Side-chain swaps in a nanobody against an ArsR family regulator

The starting design was a nanobody (VHH) modelled against an ArsR family transcriptional regulator from Zetaproteobacteria, with its three binding loops, CDR1 to CDR3, resting on a patch of target loops, strands and helices. Structures and outcomes alike were computed, with a prediction rather than an assay deciding each comparison. Numbering runs sequentially along each chain and follows no antibody scheme.

Target sequence: MELLHLFKGLADPVRLRITHLLSQRDELCVCHLTDALSLPQSTVSRHLNTLRSSGLVQAERRGKWVYYCMAHANAHVDVLSALIRQSAIADEELQQDLENLNESIC

Starting nanobody: QVQLVESGGGLVQPGGRLRLSCAASGFTFSIYDMQWYRQSPGTERELVAAIMPNDGDTDYGDSVKGRFTISRDNAKTTVYLEMNSLKPEDTATYYCSAYNPGGTYWGRGTQVTVSS

Predicted structure:
């Protein structure tokens, strides 16, 4: 039940915010995600693990830093990414997250 | 147009030292994570060192820890790799990389050869 796992992965406020930021960029380091969302790294990392297990995102470790991207090889993920980006246009919190990401420095 | 130009590679004897430079242009250097990678023929590219733009957090590959030092000069838009106690296993093409949420850039590389 692949599609169900994707929807379950998105059914959380924090995971939706993370997935939105990842849908807007090729890849993001965890430090930029934590900075943009203003959440503890342990919280963001836990949700990223759930997103990876759901098939929504992929991870690559580079030294002590971990980089994430949307799992683009799955066509369902591309459709969900587009849906999330469209719904985010009028969402104040999601737009604020994106503005914070644009200014993030690690 | 973004450019990353590595220099300072060459032939050196075991135990020797080299200093690599990566001159950057065409982007806002001060907000990019800067990294050095290396690759030998037939292997995957491996992280050598990384330095964050917010001044101070660094990391090193296990095989170079204690021997190599990464640093950056935002005024000169340049990142450096000081390489000490070089070993034949350090022989590789060394690549400079720049990362920011907006994208990743790569240099063309500079050859380092450690041989007696």

In CDR2, Ala50, Met52, Asp57 and Asp59 gathered around target Trp65, and Asp57 formed a salt bridge with target Lys64. Binder Met52, Pro53 and Asn54 met Cys106 at the end of the target chain, while Ile31 of CDR1 lay against target Ile105. In CDR3, Tyr99 hydrogen-bonded to the target backbone and Pro101 nestled against target Leu28, His32 and Leu101. Binder Gln35 hydrogen-bonded to target Tyr67, and framework Leu47 rested on target Arg62. This design was the first reference, meaning the best design so far, on which each variant was built.

Grafting p.Asp33Glu + p.Tyr99Lys onto the reference greatly loosened its predicted grip on the target. Asp33 in CDR1 had only grazed target His32 and Tyr67, whereas Tyr99 had hydrogen-bonded to the backbone of target Glu27 and Cys29 and leaned on Glu27 and Tyr67. The variant could not be placed reliably. A flexible lysine was probably a poor substitute for the aromatic ring and its hydroxyl, although the longer acid at 33 may have contributed.

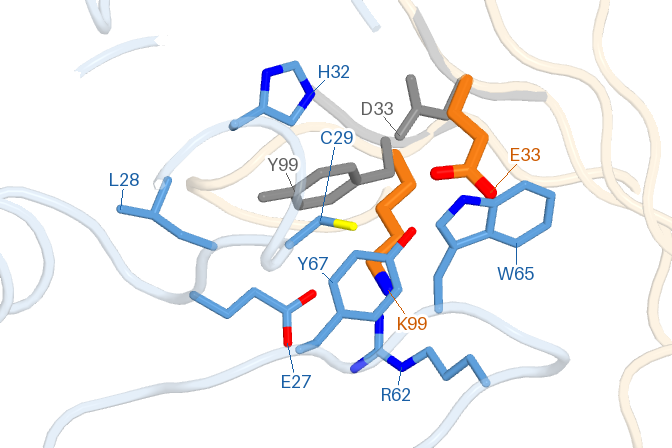
The p.Asp33Glu + p.Tyr99Lys swaps overlaid on the earlier pose near target Glu27, Cys29, His32 and Tyr67, with old side chains gray, new ones orange and target residues blue. Throughout, dashed lines are the polar contacts of just the one model drawn; some don't hold up in repeat predictions, and the text doesn't count them.

The computed outcome of p.Ile31Val + p.Thr58Met for engagement of the target was essentially no change. Valine, one carbon smaller than isoleucine, still reached target Ile105. In CDR2, methionine brushed target Lys64 and Trp65 as lightly as threonine had, so its extra length apparently found no use. Neither swap was kept.

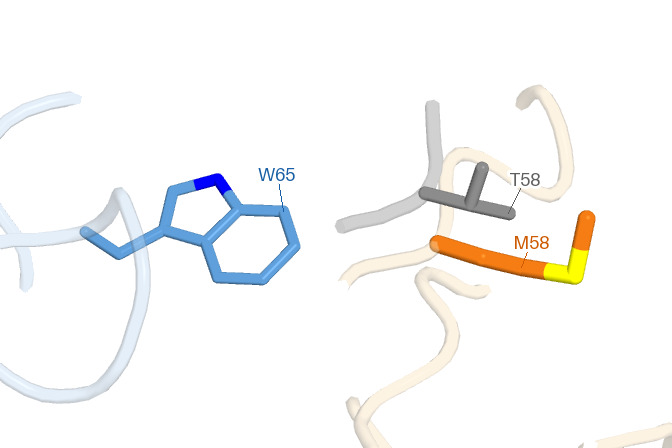
The p.Thr58Met swap beside target Trp65.

Predicted binding by the p.Ile31Phe + p.Met52Ile variant trailed far behind that of the reference. Binder Ile31 had touched target Ile105, and Met52 had spanned target Trp65 and Cys106, but no dependable arrangement emerged afterward. A bulky ring may have crowded the first site, or a branched isoleucine may have failed to follow methionine's path at the second.

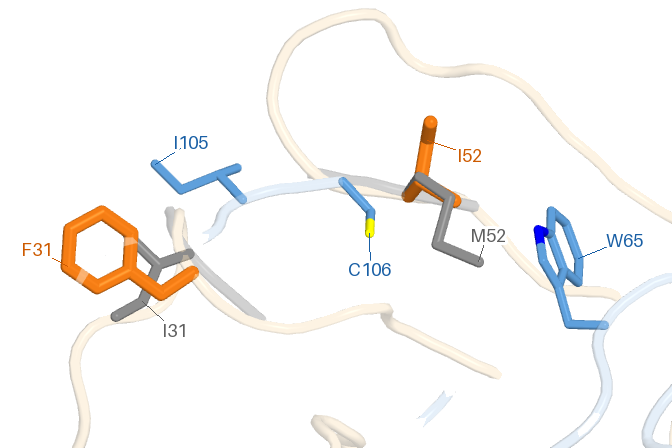
The p.Ile31Phe + p.Met52Ile swaps overlaid on the earlier pose, with target Trp65, Ile105 and Cys106.

Swapped into the reference, p.Asp57Tyr + p.Tyr99Arg severely impaired modelled binding. The pair removed both the charge that had complemented target Lys64 and the CDR3 ring that had lain against target Tyr67. Either loss could account for the result, and the new pose was too uncertain to show what the replacements did.

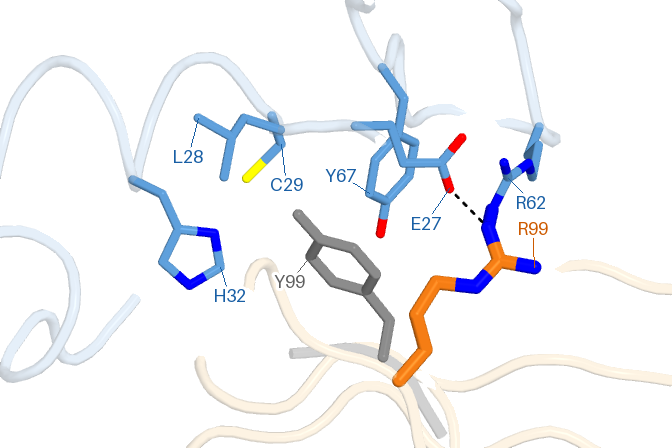
The p.Tyr99Arg swap among target Glu27, Cys29, His32 and Tyr67.

Once p.Asp57Val + p.Pro101Asn was in the sequence, expected affinity was much lower. Valine could not preserve the salt bridge to target Lys64, while asparagine put a polar, more flexible residue where proline had fitted against target Leu28, His32 and Leu101. With no trustworthy pose, lost charge pairing and a less rigid CDR3 both remained plausible causes.

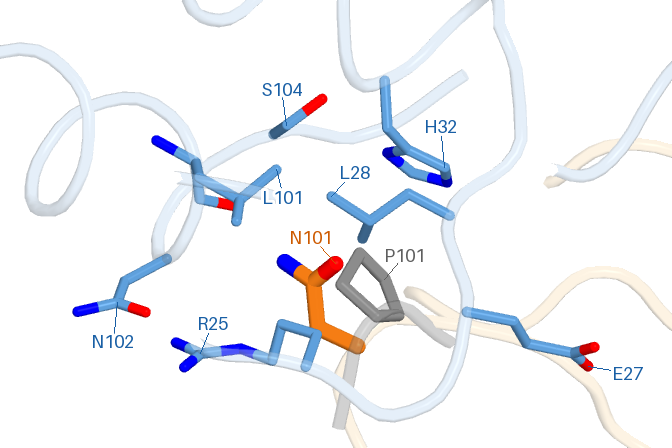
The p.Pro101Asn swap overlaid on the earlier pose, near target Leu28, His32 and Leu101.

With p.Asn54Lys, the binder was predicted to hold the target far more avidly. This CDR2 position kept its backbone-to-backbone hydrogen bond and its packing with target Cys106, but gave up contact with Ile105, so the contacts did not explain the gain. One possibility is that a positive charge suited the carboxylate ending the target chain, though no salt bridge was seen. This variant became the reference.

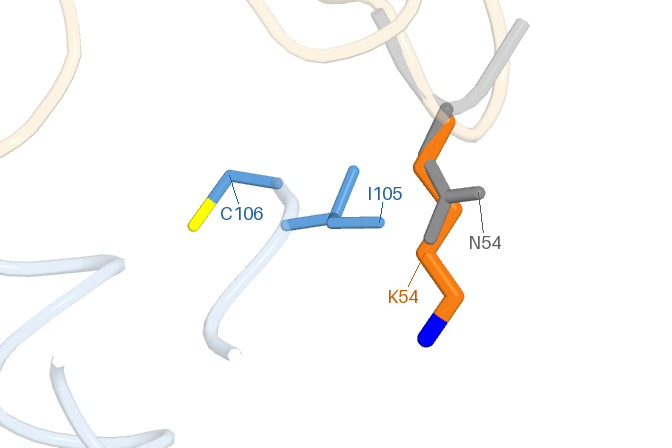
The p.Asn54Lys swap beside target Ile105 and Cys106.

Grafting p.Thr104Gln onto the new reference loosened its computed grip. Both threonine and glutamine at this CDR3 position only skimmed target Glu27, leaving no visible cause at the interface. The branched threonine may have helped to hold the local backbone in shape.

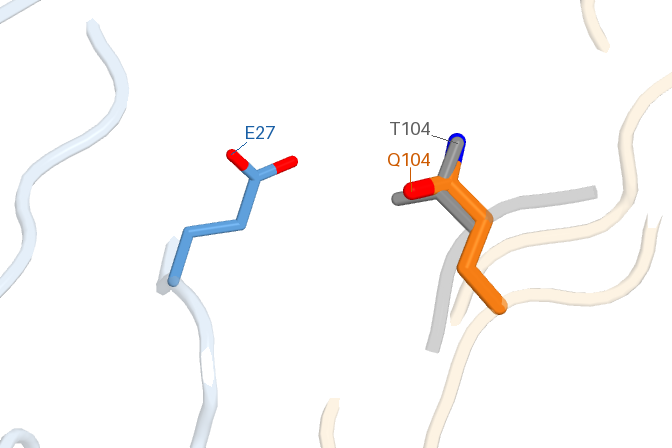
The p.Thr104Gln swap near target Glu27.

The outcome of p.Asp57Gln + p.Tyr99Ile was a large loss in predicted engagement. In the reference, binder Tyr99 lay against target His32 and Tyr67 and still bonded to the backbone of Glu27 and Cys29. Isoleucine's side chain could make no such bonds, and neutral glutamine could form no salt bridge with target Lys64. The variant had no convincing placement, and the two effects could not be separated.

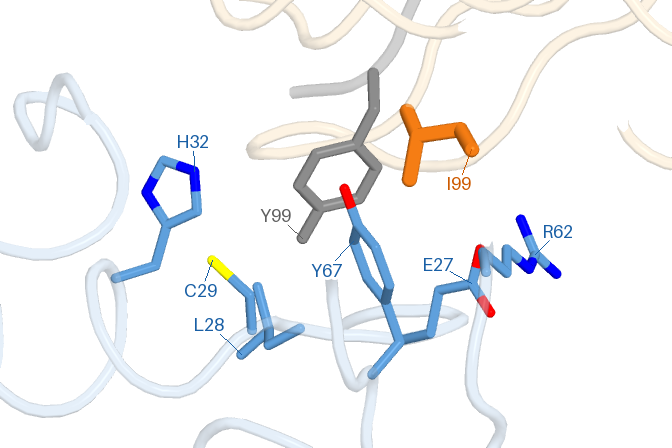
The p.Tyr99Ile swap with target Glu27, Cys29, His32 and Tyr67.

Modelled binding by the p.Ile31Gly + p.Asp59Arg variant fell far short of the reference. Glycine removed the side chain that had met target Ile105. Binder Asp59 had fitted against target Gly63, Lys64 and Trp65, with a hydrogen bond to the Lys64 backbone. No reliable complex emerged, but a long, positive arginine would plausibly be unwelcome so near target Arg62 and Lys64.

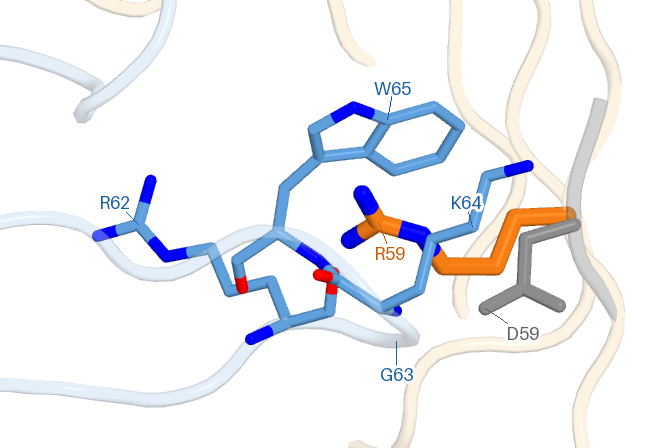
The p.Asp59Arg swap overlaid on the earlier pose, beside target Arg62, Gly63, Lys64 and Trp65.

Introduced into the reference, p.Pro53Leu + p.Pro101Glu sharply weakened predicted binding. Binder Pro53 had rested on target Ile105 and Cys106, and Pro101 on the largely nonpolar patch around target Leu28. The variant's position on the target was unresolved. Losing the prolines may have relaxed both loops, and burying a glutamate against leucines would probably be costly.

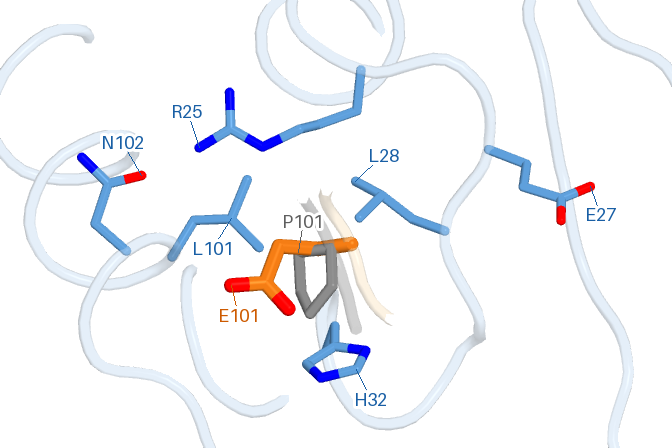
The p.Pro101Glu swap near target Glu27, Leu28, His32 and Leu101.

Once p.Ile31Val alone was in the sequence, computed affinity was about the same. Valine again preserved the contact with target Ile105, suggesting that isoleucine's extra carbon added little. The swap was not carried forward.

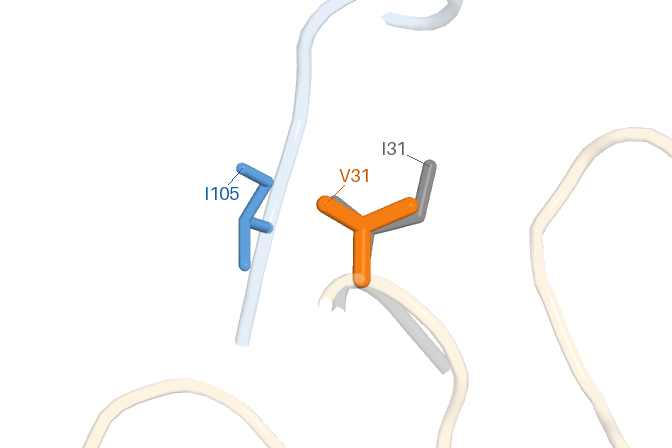
The p.Ile31Val swap beside target Ile105.

With p.Asp59His + p.Thr104Phe, the nanobody was expected to bind much less avidly. Histidine still lay against target Gly63, Lys64 and Trp65, but lacked aspartate's hydrogen bond to the Lys64 backbone. Phenylalanine gained a contact with target Arg62. The lost bond and negative charge may have outweighed that packing, although replacing Thr104 had already proved unfavorable once by itself.

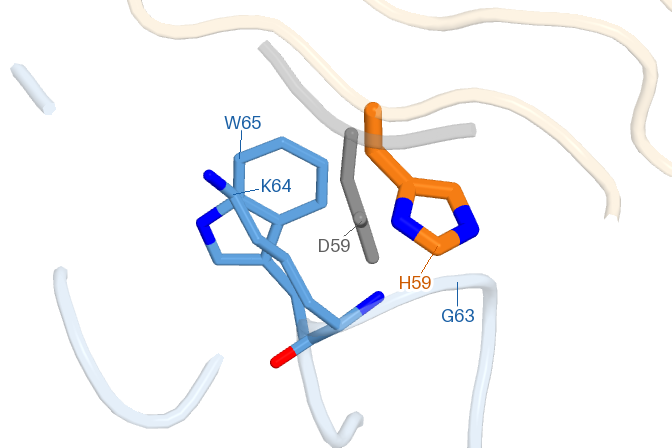
The p.Asp59His swap against target Gly63, Lys64 and Trp65.

Grafting p.Ile31Thr + p.Thr58Ala onto the reference improved its predicted grip. Threonine at 31 kept the contact with target Ile105. Binder Thr58 had made a backbone hydrogen bond to target Lys64 in this reference, whereas alanine only grazed Lys64 and Trp65. The contacts therefore offered no clear reason for the gain, and neither swap could take sole credit. Both joined Lys54 in the new reference.

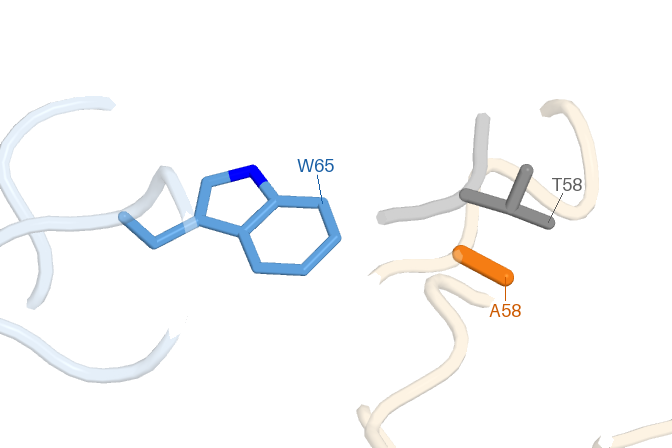
The p.Thr58Ala swap near target Trp65.

The outcome of p.Met52Ile + p.Gly102Tyr for modelled engagement was a steep decline. Binder Met52 had lain on target Trp65, and Gly102 in CDR3 had just brushed target Arg25. As in the earlier variant containing Ile52, no credible pose was found. Branching close to the backbone may fit poorly beside the tryptophan, but the bulky tyrosine could also have interfered.

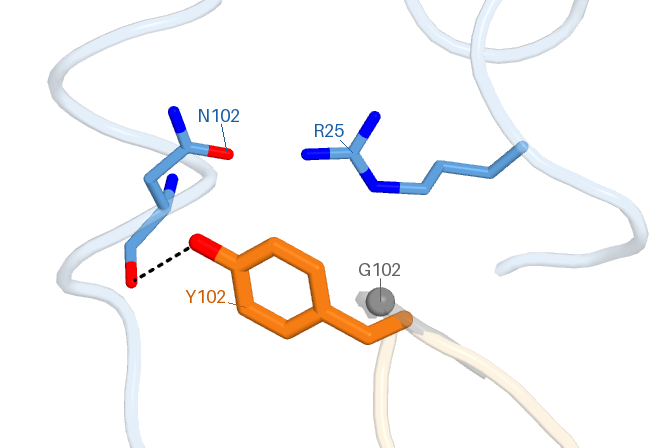
The p.Gly102Tyr swap near target Arg25 and Asn102.

Predicted binding by the p.Met52Arg + p.Gly102Glu variant surpassed that of the reference. Arginine, long and flexible like methionine, kept the contact with target Trp65 and also reached Cys106. Glutamate formed a salt bridge with target Arg25. Elsewhere, binder Lys54 now touched target Ile105, and the Ala58 backbone bonded to target Lys64. The new charge pair and arginine's tendency to lie against aromatic rings may both have helped. The two swaps were carried forward together.

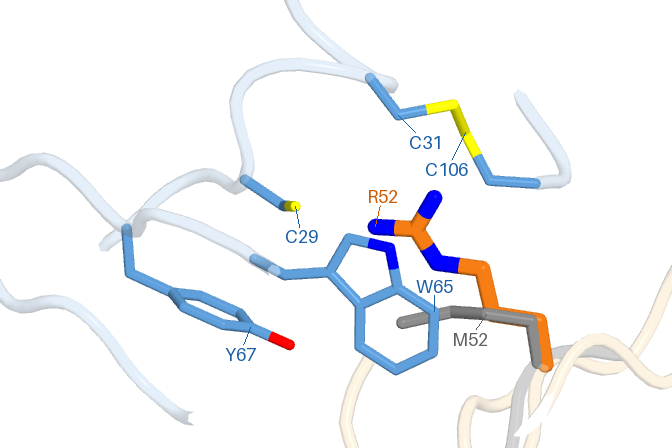
The p.Met52Arg swap among target Trp65, Tyr67 and Cys106.

Swapped into that reference, p.Asp55Ile + p.Glu102Ser impaired computed binding. Asp55 in CDR2 had only lightly touched target Cys106, while Glu102 had paired with target Arg25, and neither replacement held a lasting contact. This supported a role for the salt bridge, though an exposed isoleucine may have carried its own cost.

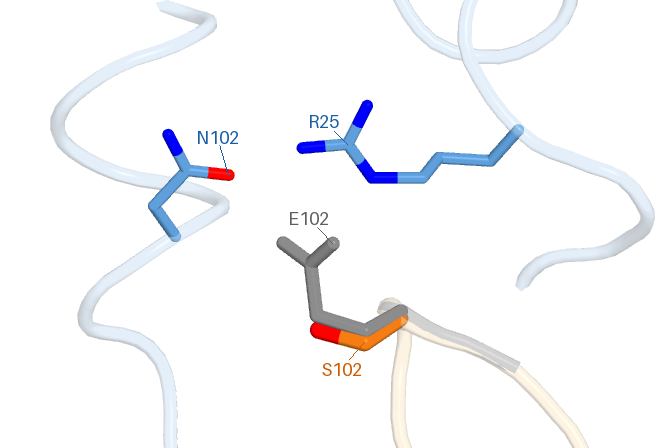
The p.Glu102Ser swap beside target Arg25 and Asn102.

Once p.Thr31Leu was in the sequence, predicted affinity was lower. Leucine touched target Ile105 just as threonine had, so the contacts left the decline unexplained. The position may prefer a compact side chain that branches next to the backbone, as threonine, valine and isoleucine do.

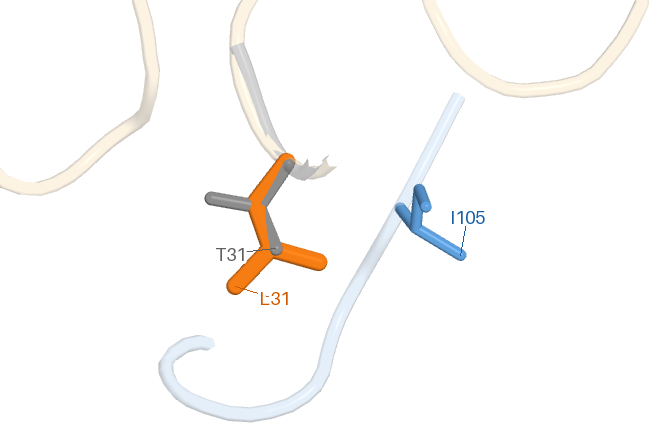
The p.Thr31Leu swap beside target Ile105.

The best design overall carried p.Ile31Thr + p.Met52Arg + p.Asn54Lys + p.Thr58Ala + p.Gly102Glu. It was predicted to bind far better than the starting nanobody, and its interface was modelled with confidence.

Final nanobody: QVQLVESGGGLVQPGGRLRLSCAASGFTFSTYDMQWYRQSPGTERELVAAIRPKDGDADYGDSVKGRFTISRDNAKTTVYLEMNSLKPEDTATYYCSAYNPEGTYWGRGTQVTVSS

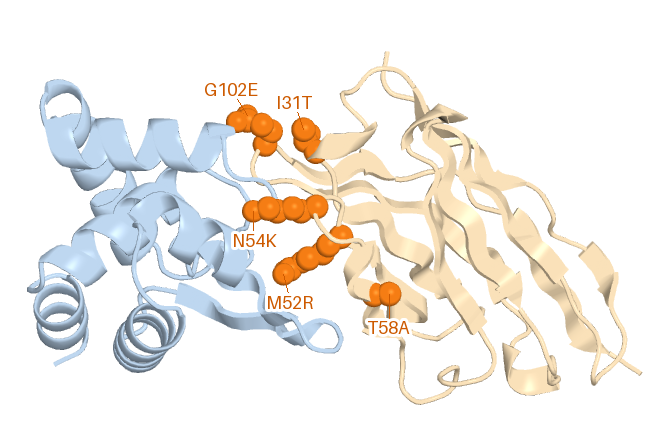
The whole final complex, with the target pale blue, the binder pale orange and the side chains that differ from the start as orange spheres.

For this target, the predictions favored an interface carried by CDR2 and CDR3. In CDR2, that meant a long, flexible side chain such as arginine at 52 against target Trp65, Pro53 and Lys54 against the end of the target chain, and aspartates at 57 and 59 facing target Lys64. In CDR3, it meant Tyr99 bonding to the target backbone, Pro101 on the nonpolar patch and glutamate at 102 opposite target Arg25. Compact Thr31 and Ala58 were favored as a pair, and Lys54 was the only gain traced to a single swap.

The predictions argued directly against leucine at binder position 31 and glutamine at 104. On the less specific evidence of paired swaps, they also disfavored isoleucine at 52 and the loss of Tyr99, either interface proline, or the acidic side chains facing the target's positive charges.